# Fitting an antibody Fv to a DUF2262 domain-containing protein

This site on a DUF2262 domain-containing protein from Bacillota mixes acidic side chains with hydrophobic ones. A binder must cover the greasy patches without burying charges that have no partner.

Target sequence: MNFDESLQQYTYEHEGVTFVWDEEPDCDFIDKVELLSKNYQENLNRIINFMLADLKEMYGEVSEEDVKNKLGKPIIDYNQGIVSYCEQTFDDWHLFEFEFLDDQFETLKCFSVNG

Starting Fv: VH: EVQLVESGGGLVQPGGSLRLSCAASGFTLDLFATNWVRQAPGKGLEWVGEISMKAYKGTTHYAESVKGRFTISRDDSKNSLYLQMNSLKTEDTAVYYCARLRQASFTLRRRGENESPWGQGTTVTVSS VL: DIVMTQTPLSLSVTPGQPASISCKSSQSLVTSSGNKFLNWVLQKPGQSPQRLIYEVSNRDSGVPDRFSGSGSGTDFTLKISRVEAEDVGVYYCMQYLYPPTFGQGTKLEIK

Here is the predicted structure of the unmutated complex.
């Protein structure tokens, strides 16, 4: 568990997903991390489709495969229910975010383009 | 209090160089994209360039009018931003501002960090 | 680059009367999910610029409720319901979808 100065948060990486906390998590955080990492990967198509319309409006011809290849590593804050993409390669200007309301990523909302 | 303060402006001859500084207080500079904006005498605001937040590796971008001549850098240990201006031209004469222009992330906004500070400006005069 | 066009460029208003400033962008600054990339900035005489309205319609802290922003797509409006002497200055719309760009500014004066 390391404090990341660039994010001003504690971080933990698991299987291509970064998890973040404002305060050091409970010592049993691994169970939640493993669950969410698995569920994120299994539901990636739903997540991509949630963002696709906005990305087409902003960047033109964009396929689901383009999004998969250009989103970069997700950052998950499960205490706040936010997924962030700071390494997206659609442009150099924006951070992409959305809110999720459940551990299965079934209810997604507030796709936001920040930065 | 969230604040930006520019310094380093002055009189310089065409072809000369000058380095502007922007000191941030009340917030961590590398969590935000930060911009240089200038205003020539009697004119409107003109974007000069931007350095992205540190999470994006500090990528820099410049207006075409200054590309290749101006360089933006950040010193995280001093919470400060710099504009190195080389090969200055008379049309670079302006008041130079540092500012946060973009909307902050959800995380930062939920922490109450939704300000858009501008510094007081520092004047650069390029004349022979 | 996204071109921002303001009208009028100059506005002289009797105190207590309304004022309206139009801003048009060369491409949409609002997405279908509601992402908005348009701010209004005020530069009072002798002062540095300050953000007035963010994301089209949200007033910054301390901005009187006589100021309102509206618009969608490429057309945006800043309205002042009752102009006061302290409102004098130059109003800029700006976008930050890509490299930031500013409108030409609208100078507001009291008549």
């Amino acid at each position: 568990m390391n404090f990341d100065e660039s994010l001003q948060q504690y971080t933990y990486e698991h299987e291509g997903v970064t998890f973040v906390w404002d305060e050091e998590p409970d010592c049993d955080f691994i169970d939640k991390v493993e669950l969410l990492s698995k569920n994120y990967q299994e539901n990636l198509n739903r997540i991509i489709n949630f963002m696709l319309a906005d990305l087409k409006e902003m960047y033109g011809e964009v396929s689901e495969e383009d999004v998969k290849n250009k989103l970069g590593k997700p950052i998950i804050d499960y205490n706040q229910g936010i997924v962030s993409y700071c390494e997206q390669t659609f442009d150099d200007w924006h951070l992409f975010e959305f809110e999720f309301l459940d551990d299965q990523f079934e209810t997604l909302k507030c796709f936001s383009v920040n930065g | 209090e969230v604040q930006l303060v520019e310094s380093g402006g002055g009189l310089v001859q065409p072809g000369g160089s000058l380095r502007l500084s922007c000191a941030a207080s009340g917030f961590t500079l590398d969590l935000f994209a930060t911009n240089w904006v200038r205003q020539a005498p009697g004119k409107g605001l003109e974007w000069v360039g931007e350095i992205s937040m540190k999470a994006y590796k500090g990528t820099t971008h410049y207006a075409e009018s200054v590309k290749g001549r101006f360089t933006i850098s950040r010193d995280d240990s001093k919470n400060s931003l710099y504009l190195q201006m080389n090969s200055l031209k008379t049309e670079d004469t302006a008041v130079y501002y540092c500012a946060r222009l973009r909307q902050a992330s959800f995380t930062l906004r939920r922490r109450g960090e939704n300000e858009s500070p501008w510094g007081q400006g520092t004047t650069v005069t390029v004349s022979s | 680059d996204i071109v921002m066009t303001q009208t009028p460029l100059s506005l002289s208003v009797t105190p207590g009367q309304p004022a309206s400033i139009s801003c048009k962008s060369s491409q949409s600054l609002v997405t279908s999910s509601g992402n908005k990339f348009l701010n209004w900035v005020l530069q009072k005489p002798g002062q540095s610029p300050q953000r007035l309205i963010y994301e089209v319609s949200n007033r910054d802290s301390g901005v009187p409720d006589r100021f309102s922003g509206s618009g969608s797509g490429t057309d945006f409006t800043l309205k002042i319901s009752r102009v006061e002497a302290e409102d004098v200055g130059v109003y800029y719309c700006m976008q930050y979808l890509y490299p930031p760009t500013f409108g030409q500014g609208t100078k507001l004066e009291i008549k």

Numbering runs sequentially along each chain. All structures and binding outcomes here are computed, not measured.

## Light-chain F37T

Light-chain F37 rests against target V113. Does the F37T variant bind less well than the starting design?

No, it is predicted to bind about as well. Threonine makes no steady contact, so the ring seems dispensable in this setting. The mutation is not kept.

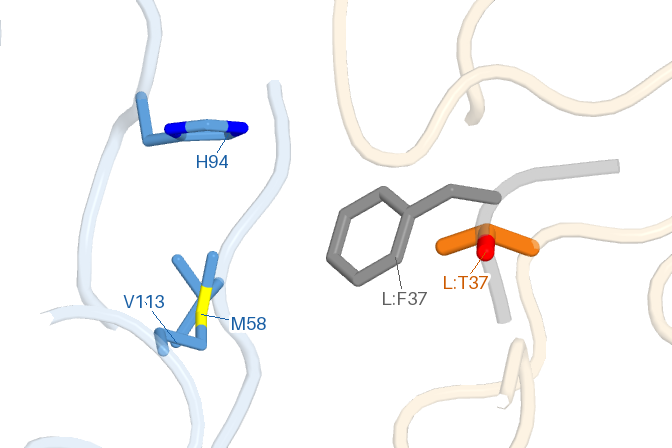
Light-chain F37T, with the old side chain gray, the new one orange, and target M58, H94 and V113 blue. These views use one predicted model apiece and draw its polar contacts as dashes; only those that persist from model to model count as bonds in the text.

## Heavy-chain R102G

Heavy-chain R102 lies against target W93 and G115. What is the net effect of removing its side chain?

Essentially none is predicted. Glycine only grazes target G115, suggesting that arginine's packing adds little. The starting design stays.

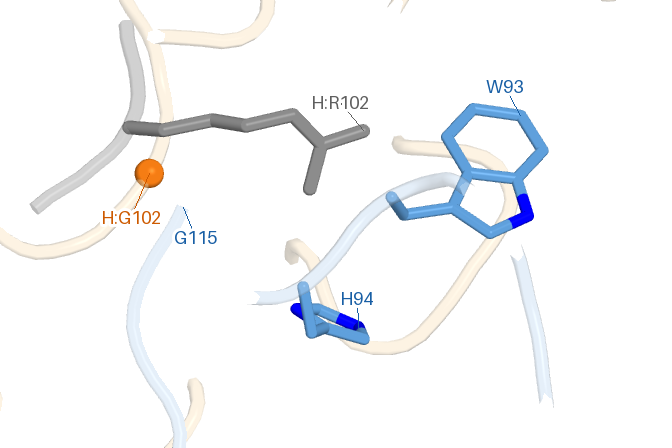
Heavy-chain R102G beside target W93, H94 and G115.

## Heavy-chain R102M and R110K

Heavy-chain R102 touches target W93 and G115, while heavy-chain R110 meets target Q80 and I82 and forms a salt bridge with E99. Do these mutations leave binding intact?

Yes, predicted binding is essentially untouched. Methionine still meets target G115, and lysine preserves the salt bridge. Neither is kept.

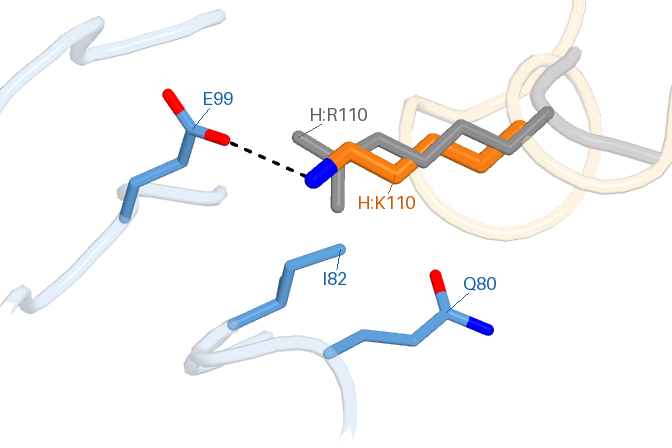
Heavy-chain R110K beside target Q80, I82 and E99.

## Light-chain Y96H

Light-chain Y96, in CDR-L3, only brushes target H94. Does the histidine variant bind less well?

No, it is predicted to bind better and becomes the best design so far. The smaller ring hydrogen-bonds to the backbone of target G115, which plausibly outweighs the bonds CDR-L1 loses to target D54.

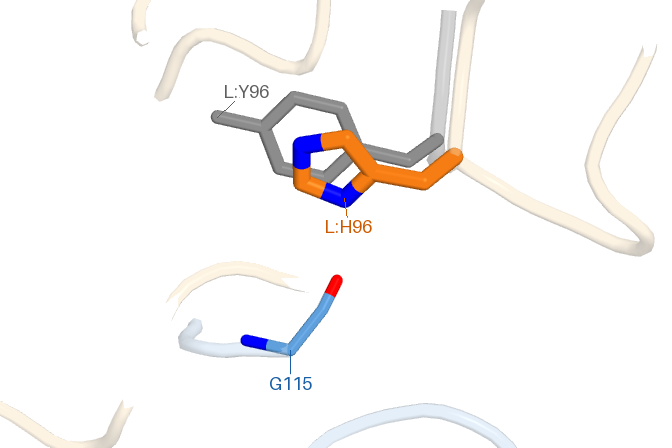
Light-chain Y96H beside target G115.

## Light-chain F37H and Y98M

Light-chain F37 now touches target H94 and V113, and light-chain Y98 touches target W93. What is the net effect of replacing both?

A large predicted loss. Histidine retains only target V113, methionine has no steady contact, and light-chain H96 loses its bond to target G115. Either mutation could be responsible.

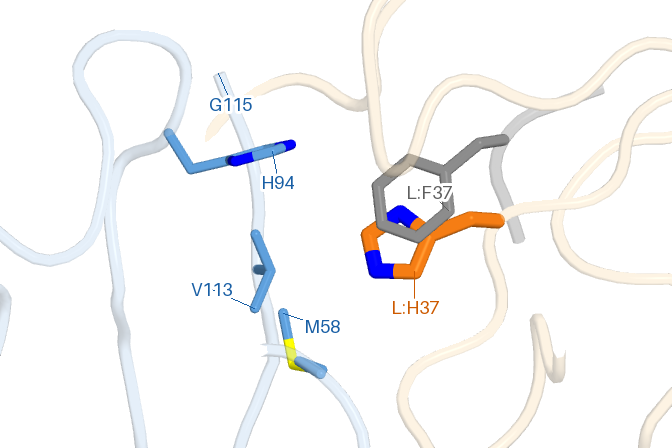
Light-chain F37H among target M58, H94, V113 and G115.

## Heavy-chain K54E

Heavy-chain K54, in CDR-H2, grazes target S6. Does reversing its charge leave binding intact?

No, it impairs predicted binding. Glutamate finds no steady partner, and the contacts do not explain the loss.

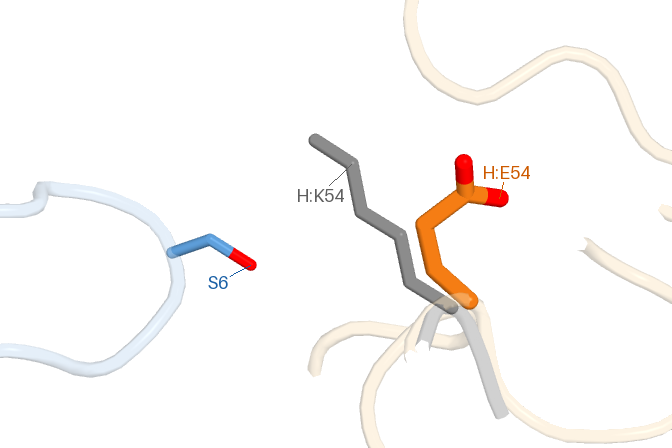
Heavy-chain K54E near target S6.

## Light-chain N35T

Light-chain N35 packs against target V113 and hydrogen-bonds to its backbone. Does the threonine variant bind less well?

No, about as well in the model. Threonine preserves the hydrogen bond, which may be what matters here. It is not kept.

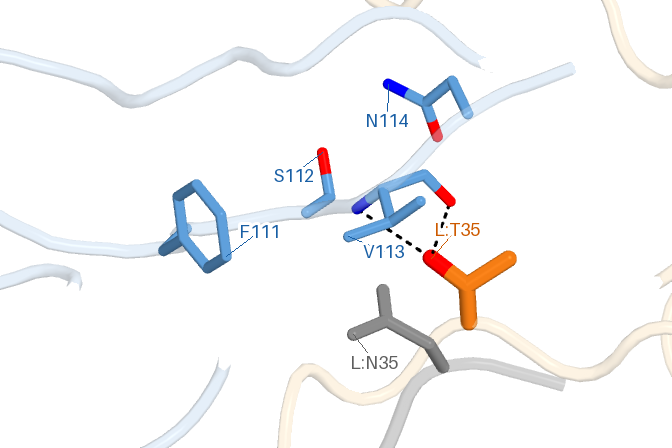
Light-chain N35T along target F111, S112, V113 and N114.

## Heavy-chain F106L and light-chain T31N

Heavy-chain F106 holds target E97 through packing and a backbone hydrogen bond, while light-chain T31 touches target M58. What is the net effect of mutating both?

Essentially none is predicted, and neither is kept. Leucine retains the bond and also reaches target I82 and E99, whereas asparagine makes only glancing contact. A gain and a loss may cancel.

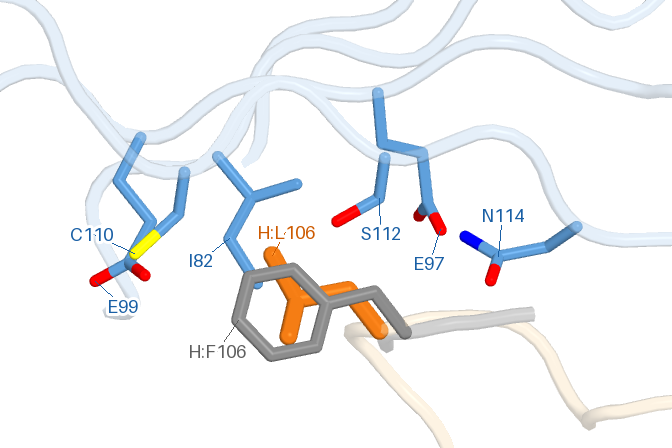
Heavy-chain F106L with target I82, E97 and E99.

## Heavy-chain A104H

Heavy-chain A104, in CDR-H3, skims target N114. Does histidine leave binding intact?

No, modelled binding weakens. Histidine makes no firmer contact, and heavy-chain R110 loses its salt bridge to target E99. The added bulk may shift the loop.

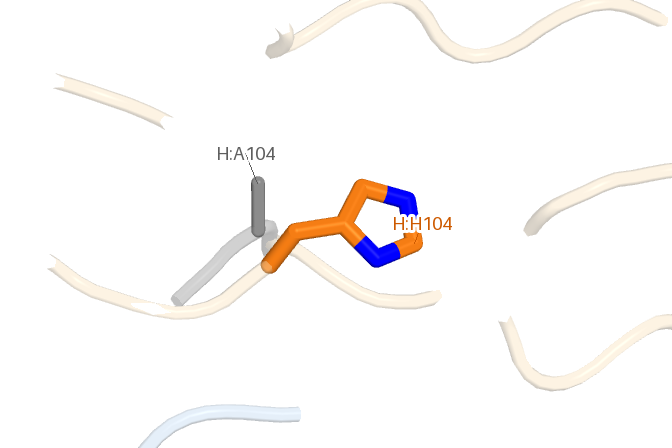
Heavy-chain A104H, with no target residue close enough to draw.

## Heavy-chain E50V and light-chain F37H

Heavy-chain E50 lies against target W93, and light-chain F37 against target H94 and V113. Does the double variant bind less well?

Yes, far less well by prediction. Valine still meets target W93, but histidine gives up target H94, and light-chain H96 again loses its bond to target G115. Suspicion falls on the recurring F37H, though no design isolates it.

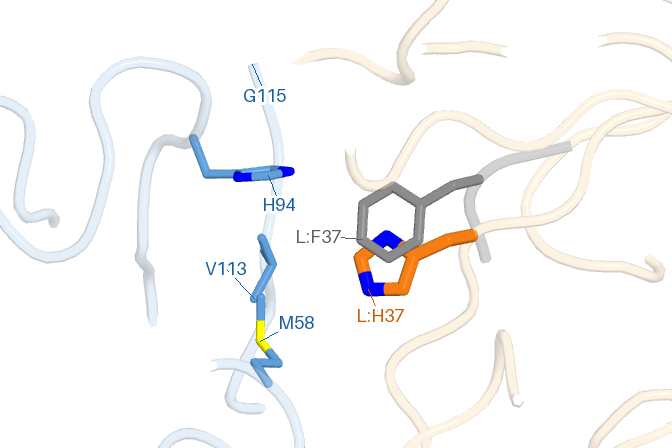
Light-chain F37H with target M58, H94, V113 and G115.

## Heavy-chain K54E and F106L

Heavy-chain K54 grazes target S6, and heavy-chain F106 sits on target E97. What is the net effect of pairing these mutations?

A predicted gain, and both join the best design so far. Glutamate now packs against target S6, while leucine keeps the backbone bond and spreads over target E97, F98, E99 and S112. A branched side chain may fit these strands better than a flat ring. Still, F106L is never tried alone and K54E alone fares worse, so the credit belongs to the pair.

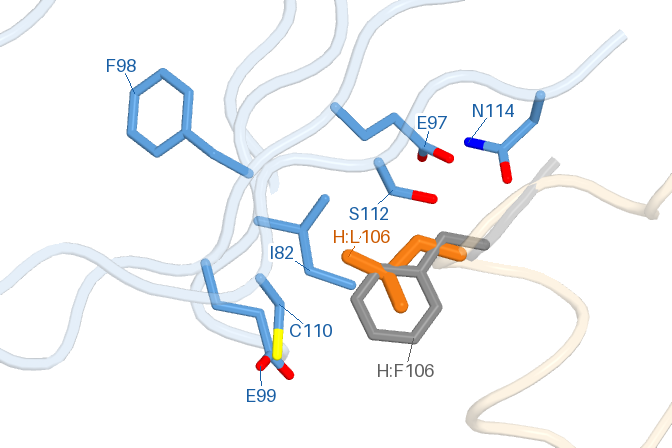
Heavy-chain F106L with target E97, F98, E99 and S112.

## Light-chain F37V

Light-chain F37 still leans on target V113. Does valine leave binding intact?

No, predicted binding falls sharply. Valine makes no steady contact, and heavy-chain Q103 loses its backbone bond to target G115. Similarly sized threonine loses these contacts harmlessly in the starting design, so the ring's importance may depend on later changes, perhaps light-chain H96.

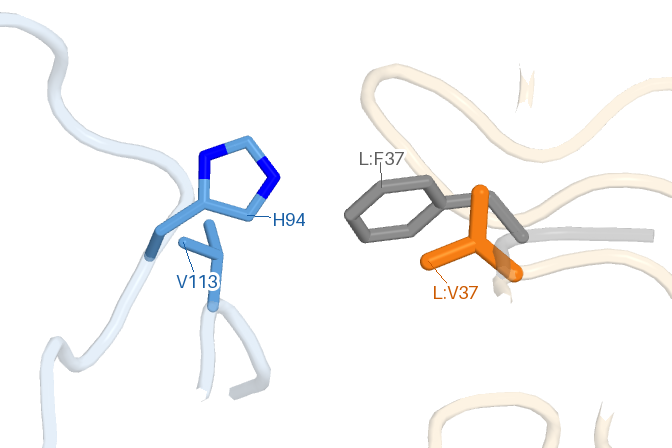
Light-chain F37V near target H94 and V113.

## Heavy-chain S105N

Heavy-chain S105 lightly touches target L95, E97 and N114. Does the asparagine variant bind less well?

Yes, it is predicted to. Asparagine packs against target L95, but heavy-chain T107 loses its hydrogen bonds to target E97. Extra bulk may again displace CDR-H3.

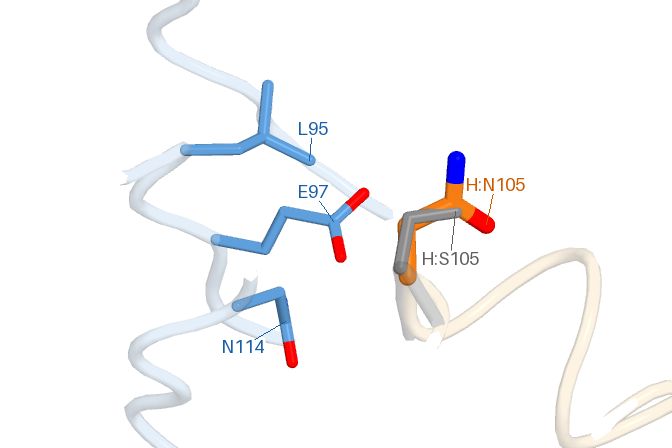
Heavy-chain S105N beside target L95, E97 and N114.

## Heavy-chain Y56M

Heavy-chain Y56 touches target C86 and D92 and hydrogen-bonds to Q88 and the D91 backbone. What is the net effect of methionine here?

A predicted gain, giving a new best design so far. Methionine gives up those bonds and lies along target C86, W93, H94 and L95. Its flexible, nonpolar side chain probably suits this largely hydrophobic patch.

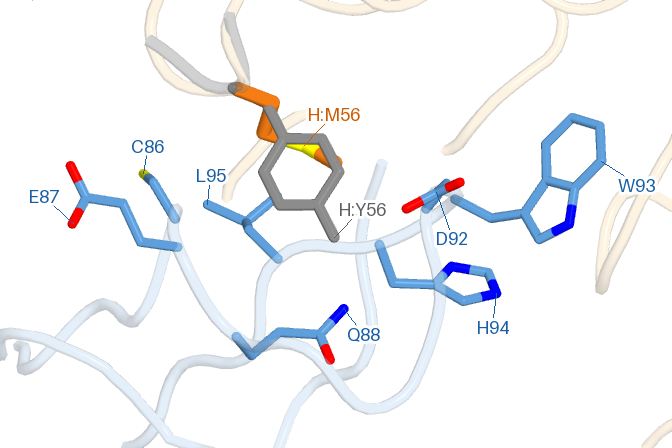
Heavy-chain Y56M with target C86, Q88, D92, W93, H94 and L95.

## Heavy-chain R110H

Heavy-chain R110 rests on target I82 and forms a salt bridge with target E99. Does histidine leave binding intact?

Yes, computed binding is essentially unchanged. Histidine retains only target I82, so the salt bridge appears optional. The mutation is not kept.

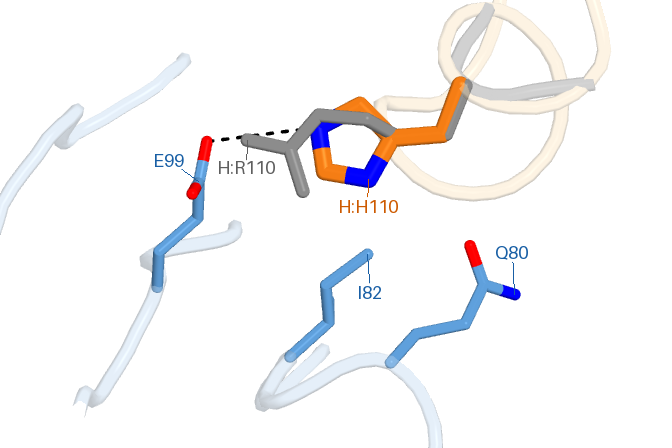
Heavy-chain R110H near target Q80, I82 and E99.

## Light-chain S33Y and Y98F

Light-chain S33 hydrogen-bonds to target D54, while light-chain Y98 bonds to the backbone of target M58 and touches W93. Does the double variant bind less well?

No, about as well by prediction. The new tyrosine packs against target A53 and D54, and phenylalanine against target Y59 and W93, perhaps offsetting the lost side-chain hydrogen bonds. Neither is kept.

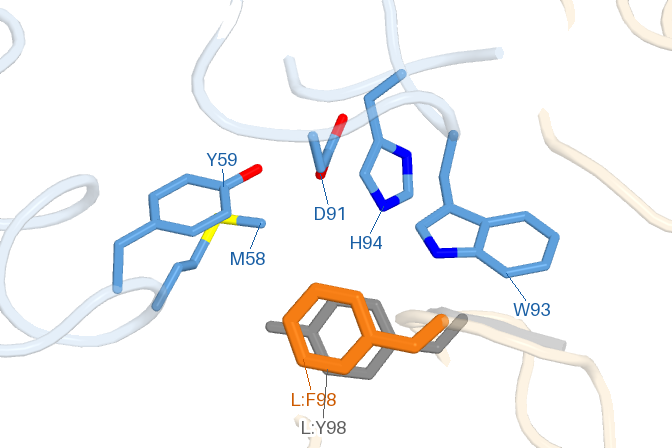
Light-chain Y98F with target M58, Y59 and W93.

## Heavy-chain S52R

Heavy-chain S52, in CDR-H2, has no steady target contact. What is the net effect of arginine?

A predicted loss. Arginine bonds to the backbone of target D92, but heavy-chain A55 and M56 lose their packing against target C86 and W93, respectively. The long side chain may disturb its neighbors' fit.

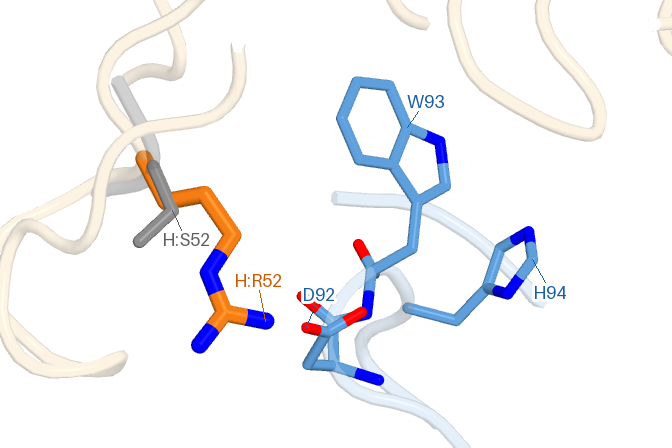
Heavy-chain S52R beside target D92, W93 and H94.

## What does this target want?

The best design overall carries light-chain Y96H and heavy-chain K54E, Y56M and F106L. It is predicted to bind far better than the start, with a confidently modelled interface.

Final Fv: VH: EVQLVESGGGLVQPGGSLRLSCAASGFTLDLFATNWVRQAPGKGLEWVGEISMEAMKGTTHYAESVKGRFTISRDDSKNSLYLQMNSLKTEDTAVYYCARLRQASLTLRRRGENESPWGQGTTVTVSS VL: DIVMTQTPLSLSVTPGQPASISCKSSQSLVTSSGNKFLNWVLQKPGQSPQRLIYEVSNRDSGVPDRFSGSGSGTDFTLKISRVEAEDVGVYYCMQHLYPPTFGQGTKLEIK

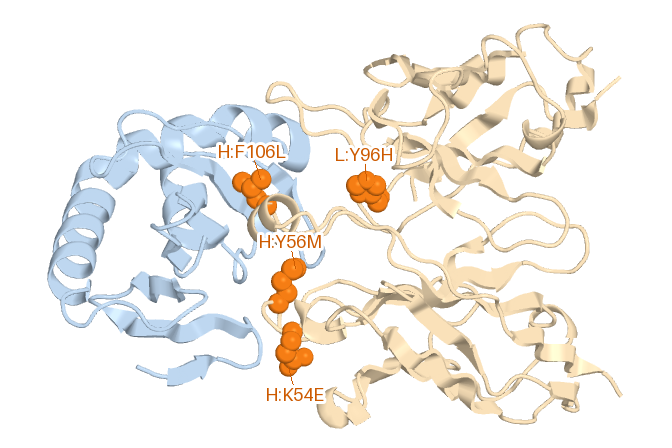
The final complex, with the target pale blue, the binder pale orange and the mutated side chains as orange spheres.

The predictions favor aliphatic packing from the heavy chain: methionine at 56 against target C86 and W93 to L95, and leucine at 106 over target E97 and E99, paired with glutamate at heavy-chain 54. In the light chain they favor histidine at 96, which can reach the backbone of target G115, together with phenylalanine at 37 against target V113. Small polar CDR-L1 residues supply hydrogen bonds to target D54 and E57, and both chains surround target W93.

Despite the site's acidity, the models do not require positive charge at heavy-chain 102 or 110. They disfavor the larger side chains tried at heavy-chain 52, 104 and 105, and replacing light-chain F37 once light-chain H96 is present. A new contact seems worth little when it unsettles the surrounding loop.